# Mutating a nanobody against a barstar family protein

An aspartate on the target, cradled by backbone hydrogen bonds from a nanobody's CDR3, was the most distinctive residue of this site. The target was a barstar family protein from a Chloroflexaceae bacterium.

Target sequence: MEVAQSLHMHLAILEGQHIRNKNELLHAIAQEYAFPEIPYPNWDGTQDWLSDISWLDYSGFLLLYTDIYYLFDEAPVDFAVLLDVLSDSTAYRAQRNIPFHVLLGPVVPEMARFIRTLRAAEHVQW

Starting nanobody: QVQLQESGGGLVQPGGSLRLSCAASGSISNIRAMGWYRQAPGKQREQVATILRNGFEIYADSVKGRFTISRDNAKNTVYLQMNSLKPEDTAVYYCNALVFRRGYGDYESWGQGTQVTVSS

In silico complex, binder last:
């Protein structure tokens, strides 16, 4: 018996004002996705964990990265590598029919608090 | 392992041009980004130009419009075309590659460096 059900999306928020380098970025990602092992985050491992993500039982994933210019200004190469890694994760999840979406923005602090309020809701749209 | 070999440095007058080359060998399919960094005496090494595997190019503000990075996939080589050279471009230029290791951790490979001197 199939009935209409609420779909729950995992919402990860990278607060860019606290992310100025690769180390801060990879630790924030590991924390938001509750990676099973976080001893020394690196690009290679982060990509592997995002492709697996099986410890999170959700119907889909949304990553909101606010205030991207803190990283982009200080470490533009690392920002570009992040986009490459996220693109792989999006393509991998599309093949498995579990959506993985990324939204980037220079969201001001007031909007970040508003977005956290929306995170408490069952459905988040941007 | 990825090995990098630079060439093309030298002495040039202000306003002149040089073209640097960096040939990659070894496990080149694991390279996610290649580019050029430079270090002048008494200064920290700084990013100059980077090209990602998808072709996206990133330049330092100080070289935008003057330098162009490019890649020849058949030769596994990246080039840095440096035009309108200024004395402040004087530095040792290092080729760099970001290499993934299939879950064993990424690393950066570095060339030996090639001297670029812009002087009257």

All structures and binding effects here were computed, and only experiments could confirm them. Numbering is sequential along each chain, without antibody conventions.

That aspartate was D44, gripped by binder residues R101 to G105. Binder F100 lay against target W43, and binder D106 paired with target K22. CDR2 covered target P76, V77 and A80, while binder R32 and R53 formed salt bridges with target D84 and D88. The starting nanobody was the initial running best.

## Design 1: F56K, F100L, R101H

For F56K, F100L and R101H, the model expected binding to fall sharply. Binder F100 had touched target W43, D44, Q47 and V85, whereas the smaller leucine reached only W43. H101 lost the backbone bond to D44, and K56 traded target A80 for F114. A weakened CDR3 grip was a plausible cause.

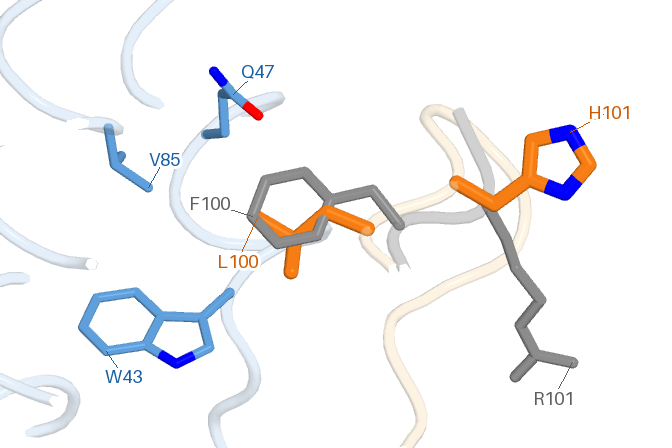
F100L and R101H near target W43, Q47 and V85, with old side chains gray, new ones orange and target residues blue. These views use one predicted model apiece and draw its polar contacts as dashes; a bond that most other predictions lack is treated as absent in the text.

## Design 2: L52T, N54R, F56I

The L52T, N54R, F56I variant was predicted to bind more tightly than the running best. In CDR2, N54 had made no lasting contact, but arginine formed salt bridges with target D84 and D88. T52 kept target A80, while I56 extended from A80 to L83, F114 and T117. Both charge pairing and hydrophobic burial probably helped. All three mutations were carried forward.

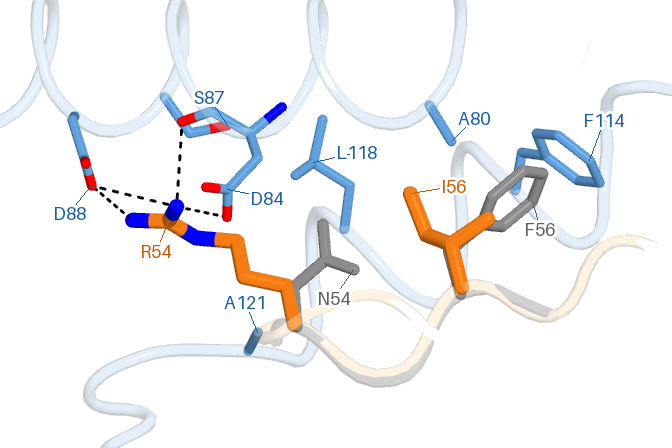
N54R and F56I with target A80, D84, D88 and F114.

## Design 3: R54N, I56L, G103T

The complex bearing R54N, I56L and G103T was likely looser than with the running best. N54 hydrogen-bonded to target D84 and D88 but could not form salt bridges, and T103 lost glycine's backbone bond to target D44. L56 kept isoleucine's contacts and added target L118, making it the least obvious suspect.

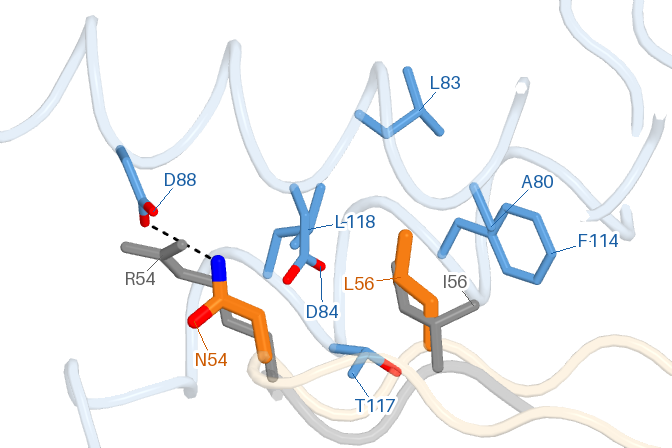
R54N and I56L with target L83, D84, D88 and L118.

## Design 4: I31V, F100A, G105T

Together, I31V, F100A and G105T were predicted to be strongly affinity-reducing. Without the ring, A100 only grazed target W43 and D44. T105 lost the backbone bond to D44, and V31 in CDR1 lost target W126. The binder shifted, perhaps because CDR3 no longer anchored it.

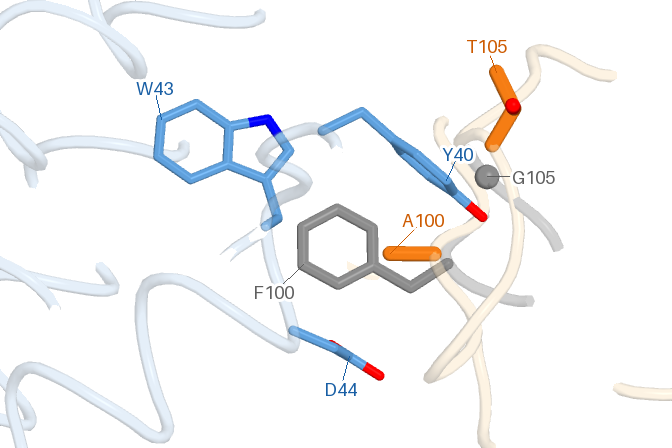
F100A and G105T near target Y40, W43 and D44.

## Design 5: R32L, I51P, I58E

For R32L, I51P and I58E, predicted affinity declined steeply. No reliable pose emerged, so new contacts were unknown. Binder R32 and I51 had only brushed the target, but I58 had covered target P76, V77, A80 and F114. Glutamate probably suited that greasy patch poorly, and proline may have distorted the start of CDR2.

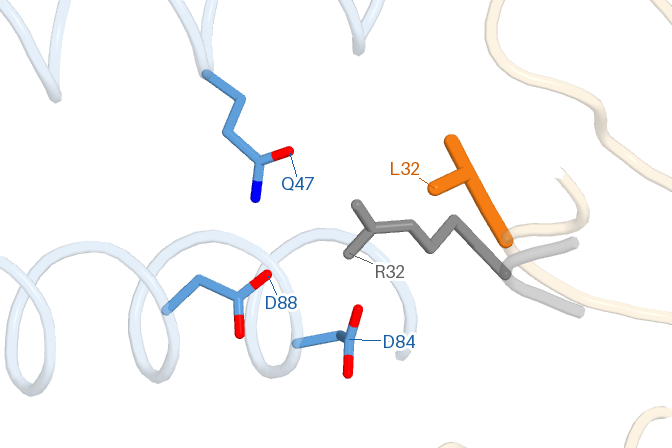
R32L, overlaid on the earlier pose, near target Q47, D84 and D88.

## Design 6: I56L, E57R, D106V

The I56L, E57R, D106V variant was a much worse predicted binder than the running best. V106 still touched target W43 but lost the salt bridge to K22 and the hydrogen bonds to the W43 and D44 backbone, a likely cost. L56 again added target L118, while position 57 remained marginal.

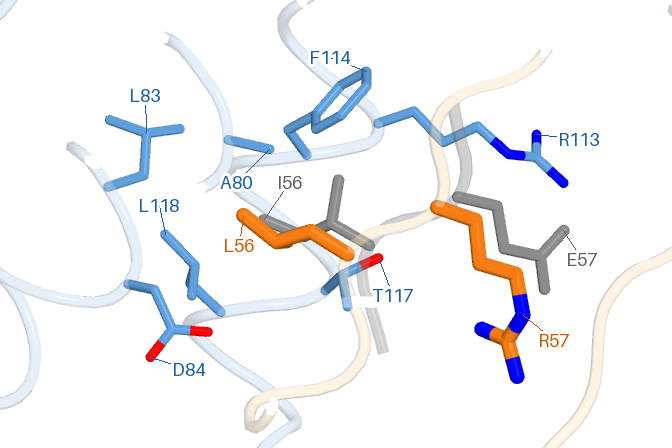
I56L and E57R with target L83, R113, F114 and L118.

## Design 7: R53K, I56V, L98F

For R53K, I56V and L98F, the model expected a large drop in binding. Although still positive, K53 lost the salt bridges to target D84 and D88, suggesting that arginine's reach or shape mattered. V56 gave up target L83 and T117 while gaining L118. F98 in CDR3 kept leucine's contacts with target W43 and V81.

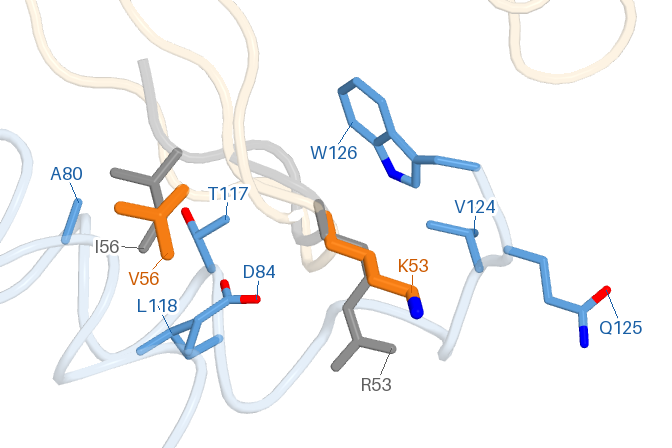
I56V and R53K with target A80, D84, T117 and W126.

## Design 8: G55S, D106K

The G55S, D106K variant was computed to bind far less tightly than the running best. The charge reversal replaced a salt bridge with a lysine close to target K22, where repulsion would be expected. S55 lost only a faint contact with target T117, though removing glycine may also have strained CDR2.

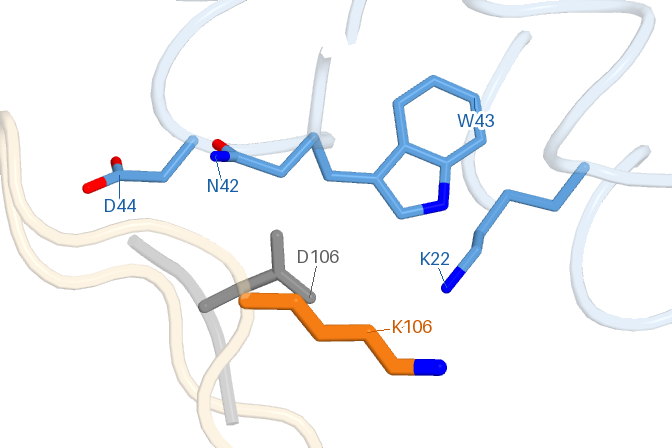
D106K with target K22, N42, W43 and D44.

## Design 9: R32S, I58V

The complex bearing R32S and I58V was likely tighter than with the running best. Binder R32 had become peripheral, and serine was too. V58 kept target P76, V77 and F114 but lost A80. Binder T52 gained a hydrogen bond to target D84, while R53 swapped its D84 salt bridge for a backbone bond. These contacts did not clearly explain the gain. Both mutations were carried forward.

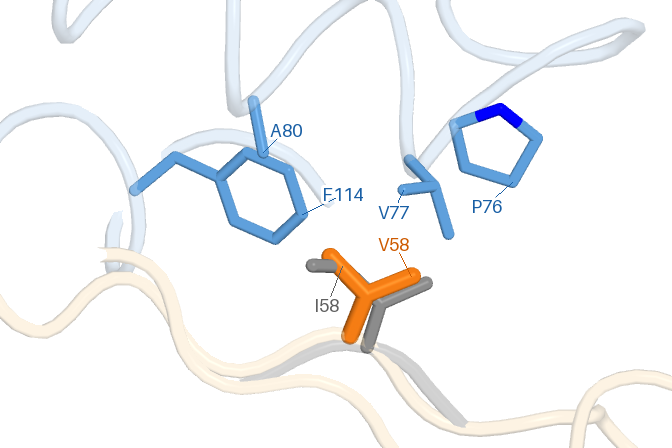
I58V with target P76, V77, A80 and F114.

## Design 10: T52R, R54S, D106K

The combination T52R, R54S and D106K was heavily affinity-reducing in the prediction. The binder could not be placed with confidence. Arginine may have overfilled T52's space against target A80 and D84, while the other mutations removed the charges that had paired with target D88 and K22.

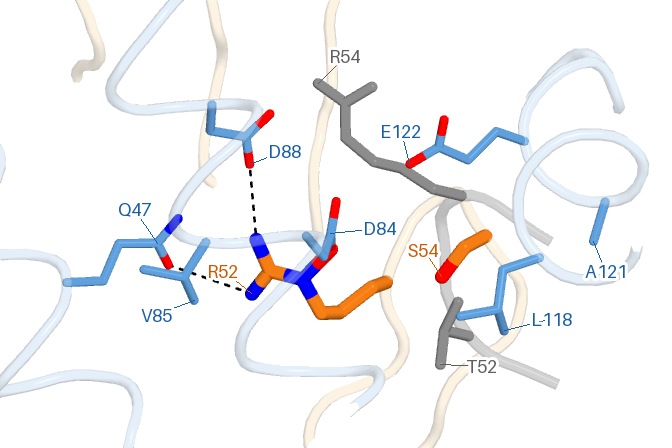
R54S and T52R near target D84, D88 and L118.

## Design 11: I31Y, R54M, G105T

For I31Y, R54M and G105T, computed affinity declined markedly. M54 still lay against target D84 and S87 but lost L118, A121 and the D88 salt bridge, so length alone seemed no substitute for arginine. Y31 lost target W126, and T105 again lost the bond to target D44.

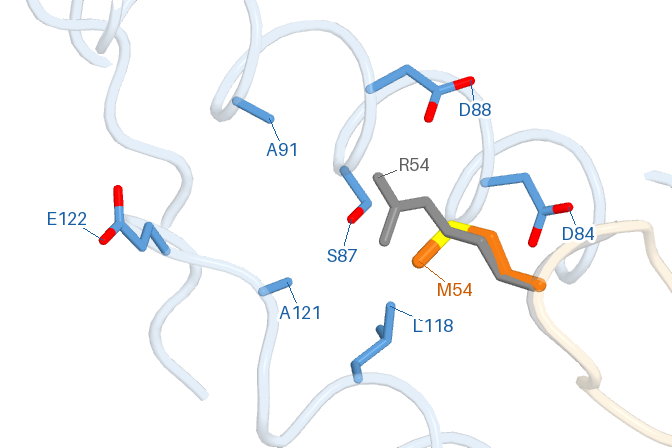
R54M with target D84, S87, D88 and A121.

## Design 12: R53V, L98V, R102P

The R53V, L98V, R102P variant was a far worse predicted binder than the running best. V53 kept its backbone bond to target D84 but lost D88 and W126, and V98 no longer reached target V81. Proline has no backbone NH, which probably explained the lost bond from position 102 to target D44. Binder Y104 and G105 lost theirs too.

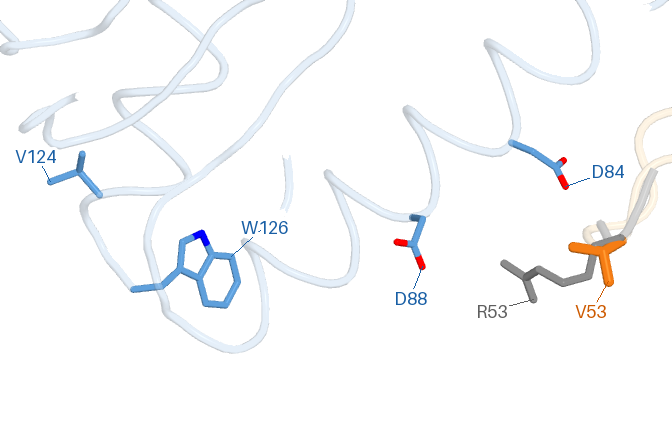
R53V with target D84, D88, V124 and W126.

## Design 13: I31A, R54G, I56F

For I31A, R54G and I56F, the model expected binding to fall substantially. A31 lost target W126, and G54 retained only the backbone bond to target D84. F56 touched target L83 and D84 but left A80, F114, T117 and L118, suggesting that a ring fitted this patch less well than isoleucine.

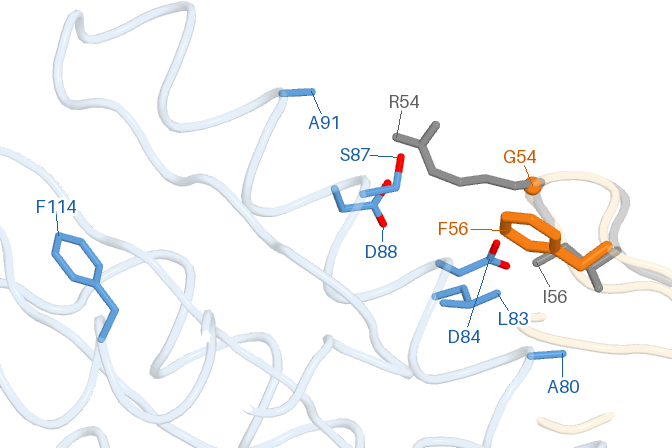
I56F and R54G with target L83, D84, D88 and F114.

## Design 14: I31M, I56L, G105P

The I31M, I56L, G105P variant was modelled as binding less tightly than the running best. M31 and L56 preserved their predecessors' contacts. P105 lost the backbone bond to target D44, as did binder G103 and Y104, making the disturbed loop the likeliest cause.

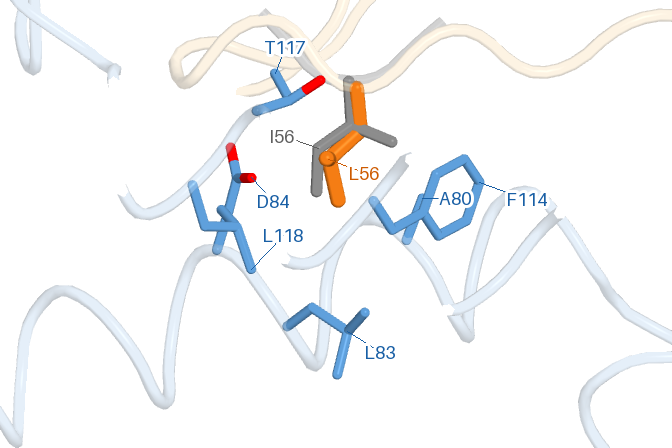
I56L with target A80, L83, F114 and L118.

## Design 15: T52Y, R54T, D106N

The complex bearing T52Y, R54T and D106N was likely much looser than with the running best. No dependable binding geometry was found. As in design 10, a bulky residue at 52 came with the loss of both salt-bridging side chains at 54 and 106, so crowding and charge could not be separated.

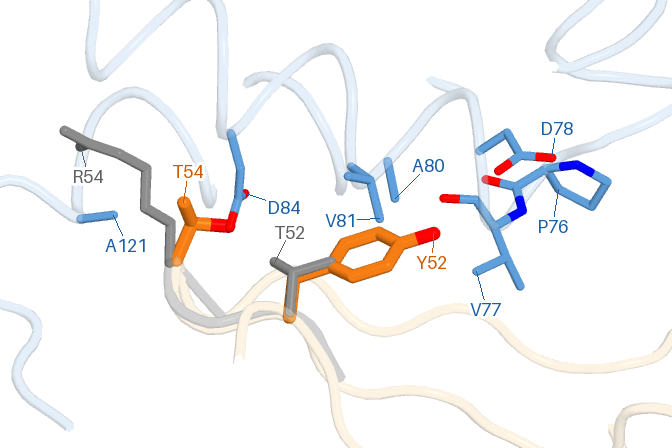
R54T and T52Y, overlaid on the earlier pose, near target A80, V81 and D84.

## Design 16: R53H, Y104D, D106N

Together, R53H, Y104D and D106N were predicted to reduce affinity greatly. H53 lost target D88 and W126, and neutral N106 lost target K22. D104 dropped the backbone bond to target D44, perhaps through repulsion between the acids. Neighbouring bonds to D44 also broke, and the pose shifted.

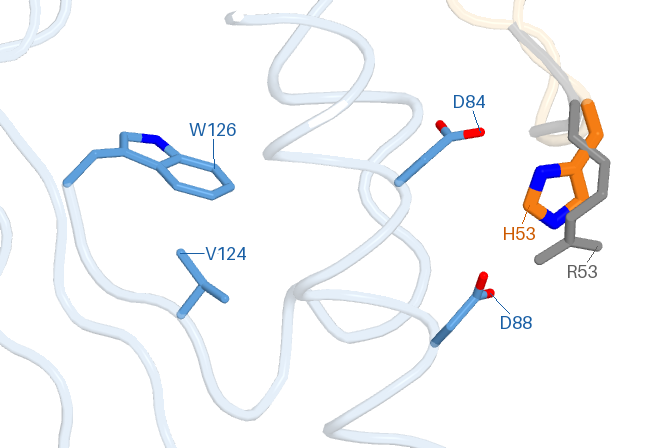
R53H with target D84, D88, V124 and W126.

## Design 17: F100Y, R101K

For F100Y and R101K, predicted affinity declined sharply. Y100 kept target W43 and D44 but lost Q47 and V85, while position 101 stayed marginal. Binder R102 and Y104 lost their bonds to D44, so the added hydroxyl may have displaced the loop.

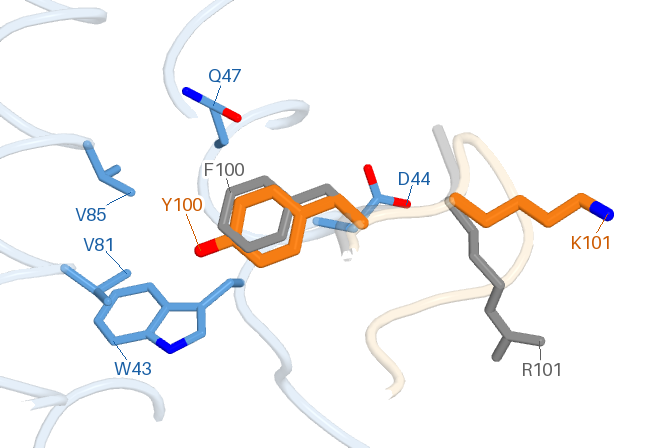
F100Y and R101K with target W43, D44, Q47 and V85.

## Design 18: S32L, F100R

The S32L, F100R variant was predicted to be about as good a binder as the running best. R100 left target W43 and V85 but formed salt bridges with D44 and D48 and a hydrogen bond to Q47. Binder L32, where serine had done little, now rested against W43. The pair may have shared out phenylalanine's job, but it was not carried forward.

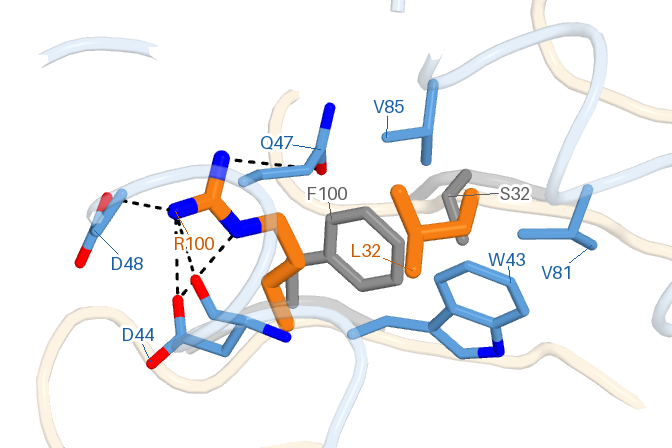
F100R and S32L with target W43, D44, Q47 and D48.

## The resulting nanobody

Design 9 was the best overall, carrying R32S, L52T, N54R, F56I and I58V. It had a confidently modelled interface and far better predicted binding than the start.

Final sequence: QVQLQESGGGLVQPGGSLRLSCAASGSISNISAMGWYRQAPGKQREQVATITRRGIEVYADSVKGRFTISRDNAKNTVYLQMNSLKPEDTAVYYCNALVFRRGYGDYESWGQGTQVTVSS

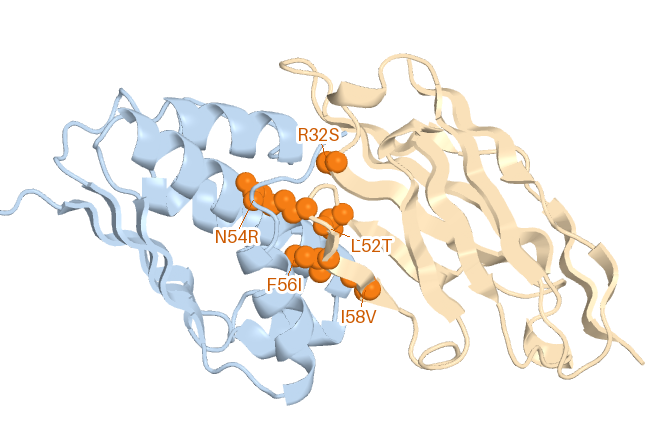
The final complex, with target pale blue, binder pale orange and mutated side chains as orange spheres.

## What this target wants

Because mutations came in groups, preferences at single positions remained inferences. In CDR2, the predictions favored arginines at 53 and 54 facing target D84 and D88, and a small threonine at 52. They also favored branched aliphatic residues over the hydrophobic patch: isoleucine at 56 against target A80, L83 and F114, and valine at 58 against P76 and V77.

In CDR3, they favored an undisturbed backbone from 102 to 105 around target D44, including both glycines, and aspartate at 106 opposite target K22. Position 100 suited phenylalanine against target W43, with arginine a comparable option when accompanied by L32.

The predictions argued against bulk at 52, replacing either CDR2 arginine, proline in the D44-binding loop, leucine, alanine or tyrosine at 100, and a neutral or positive residue at 106.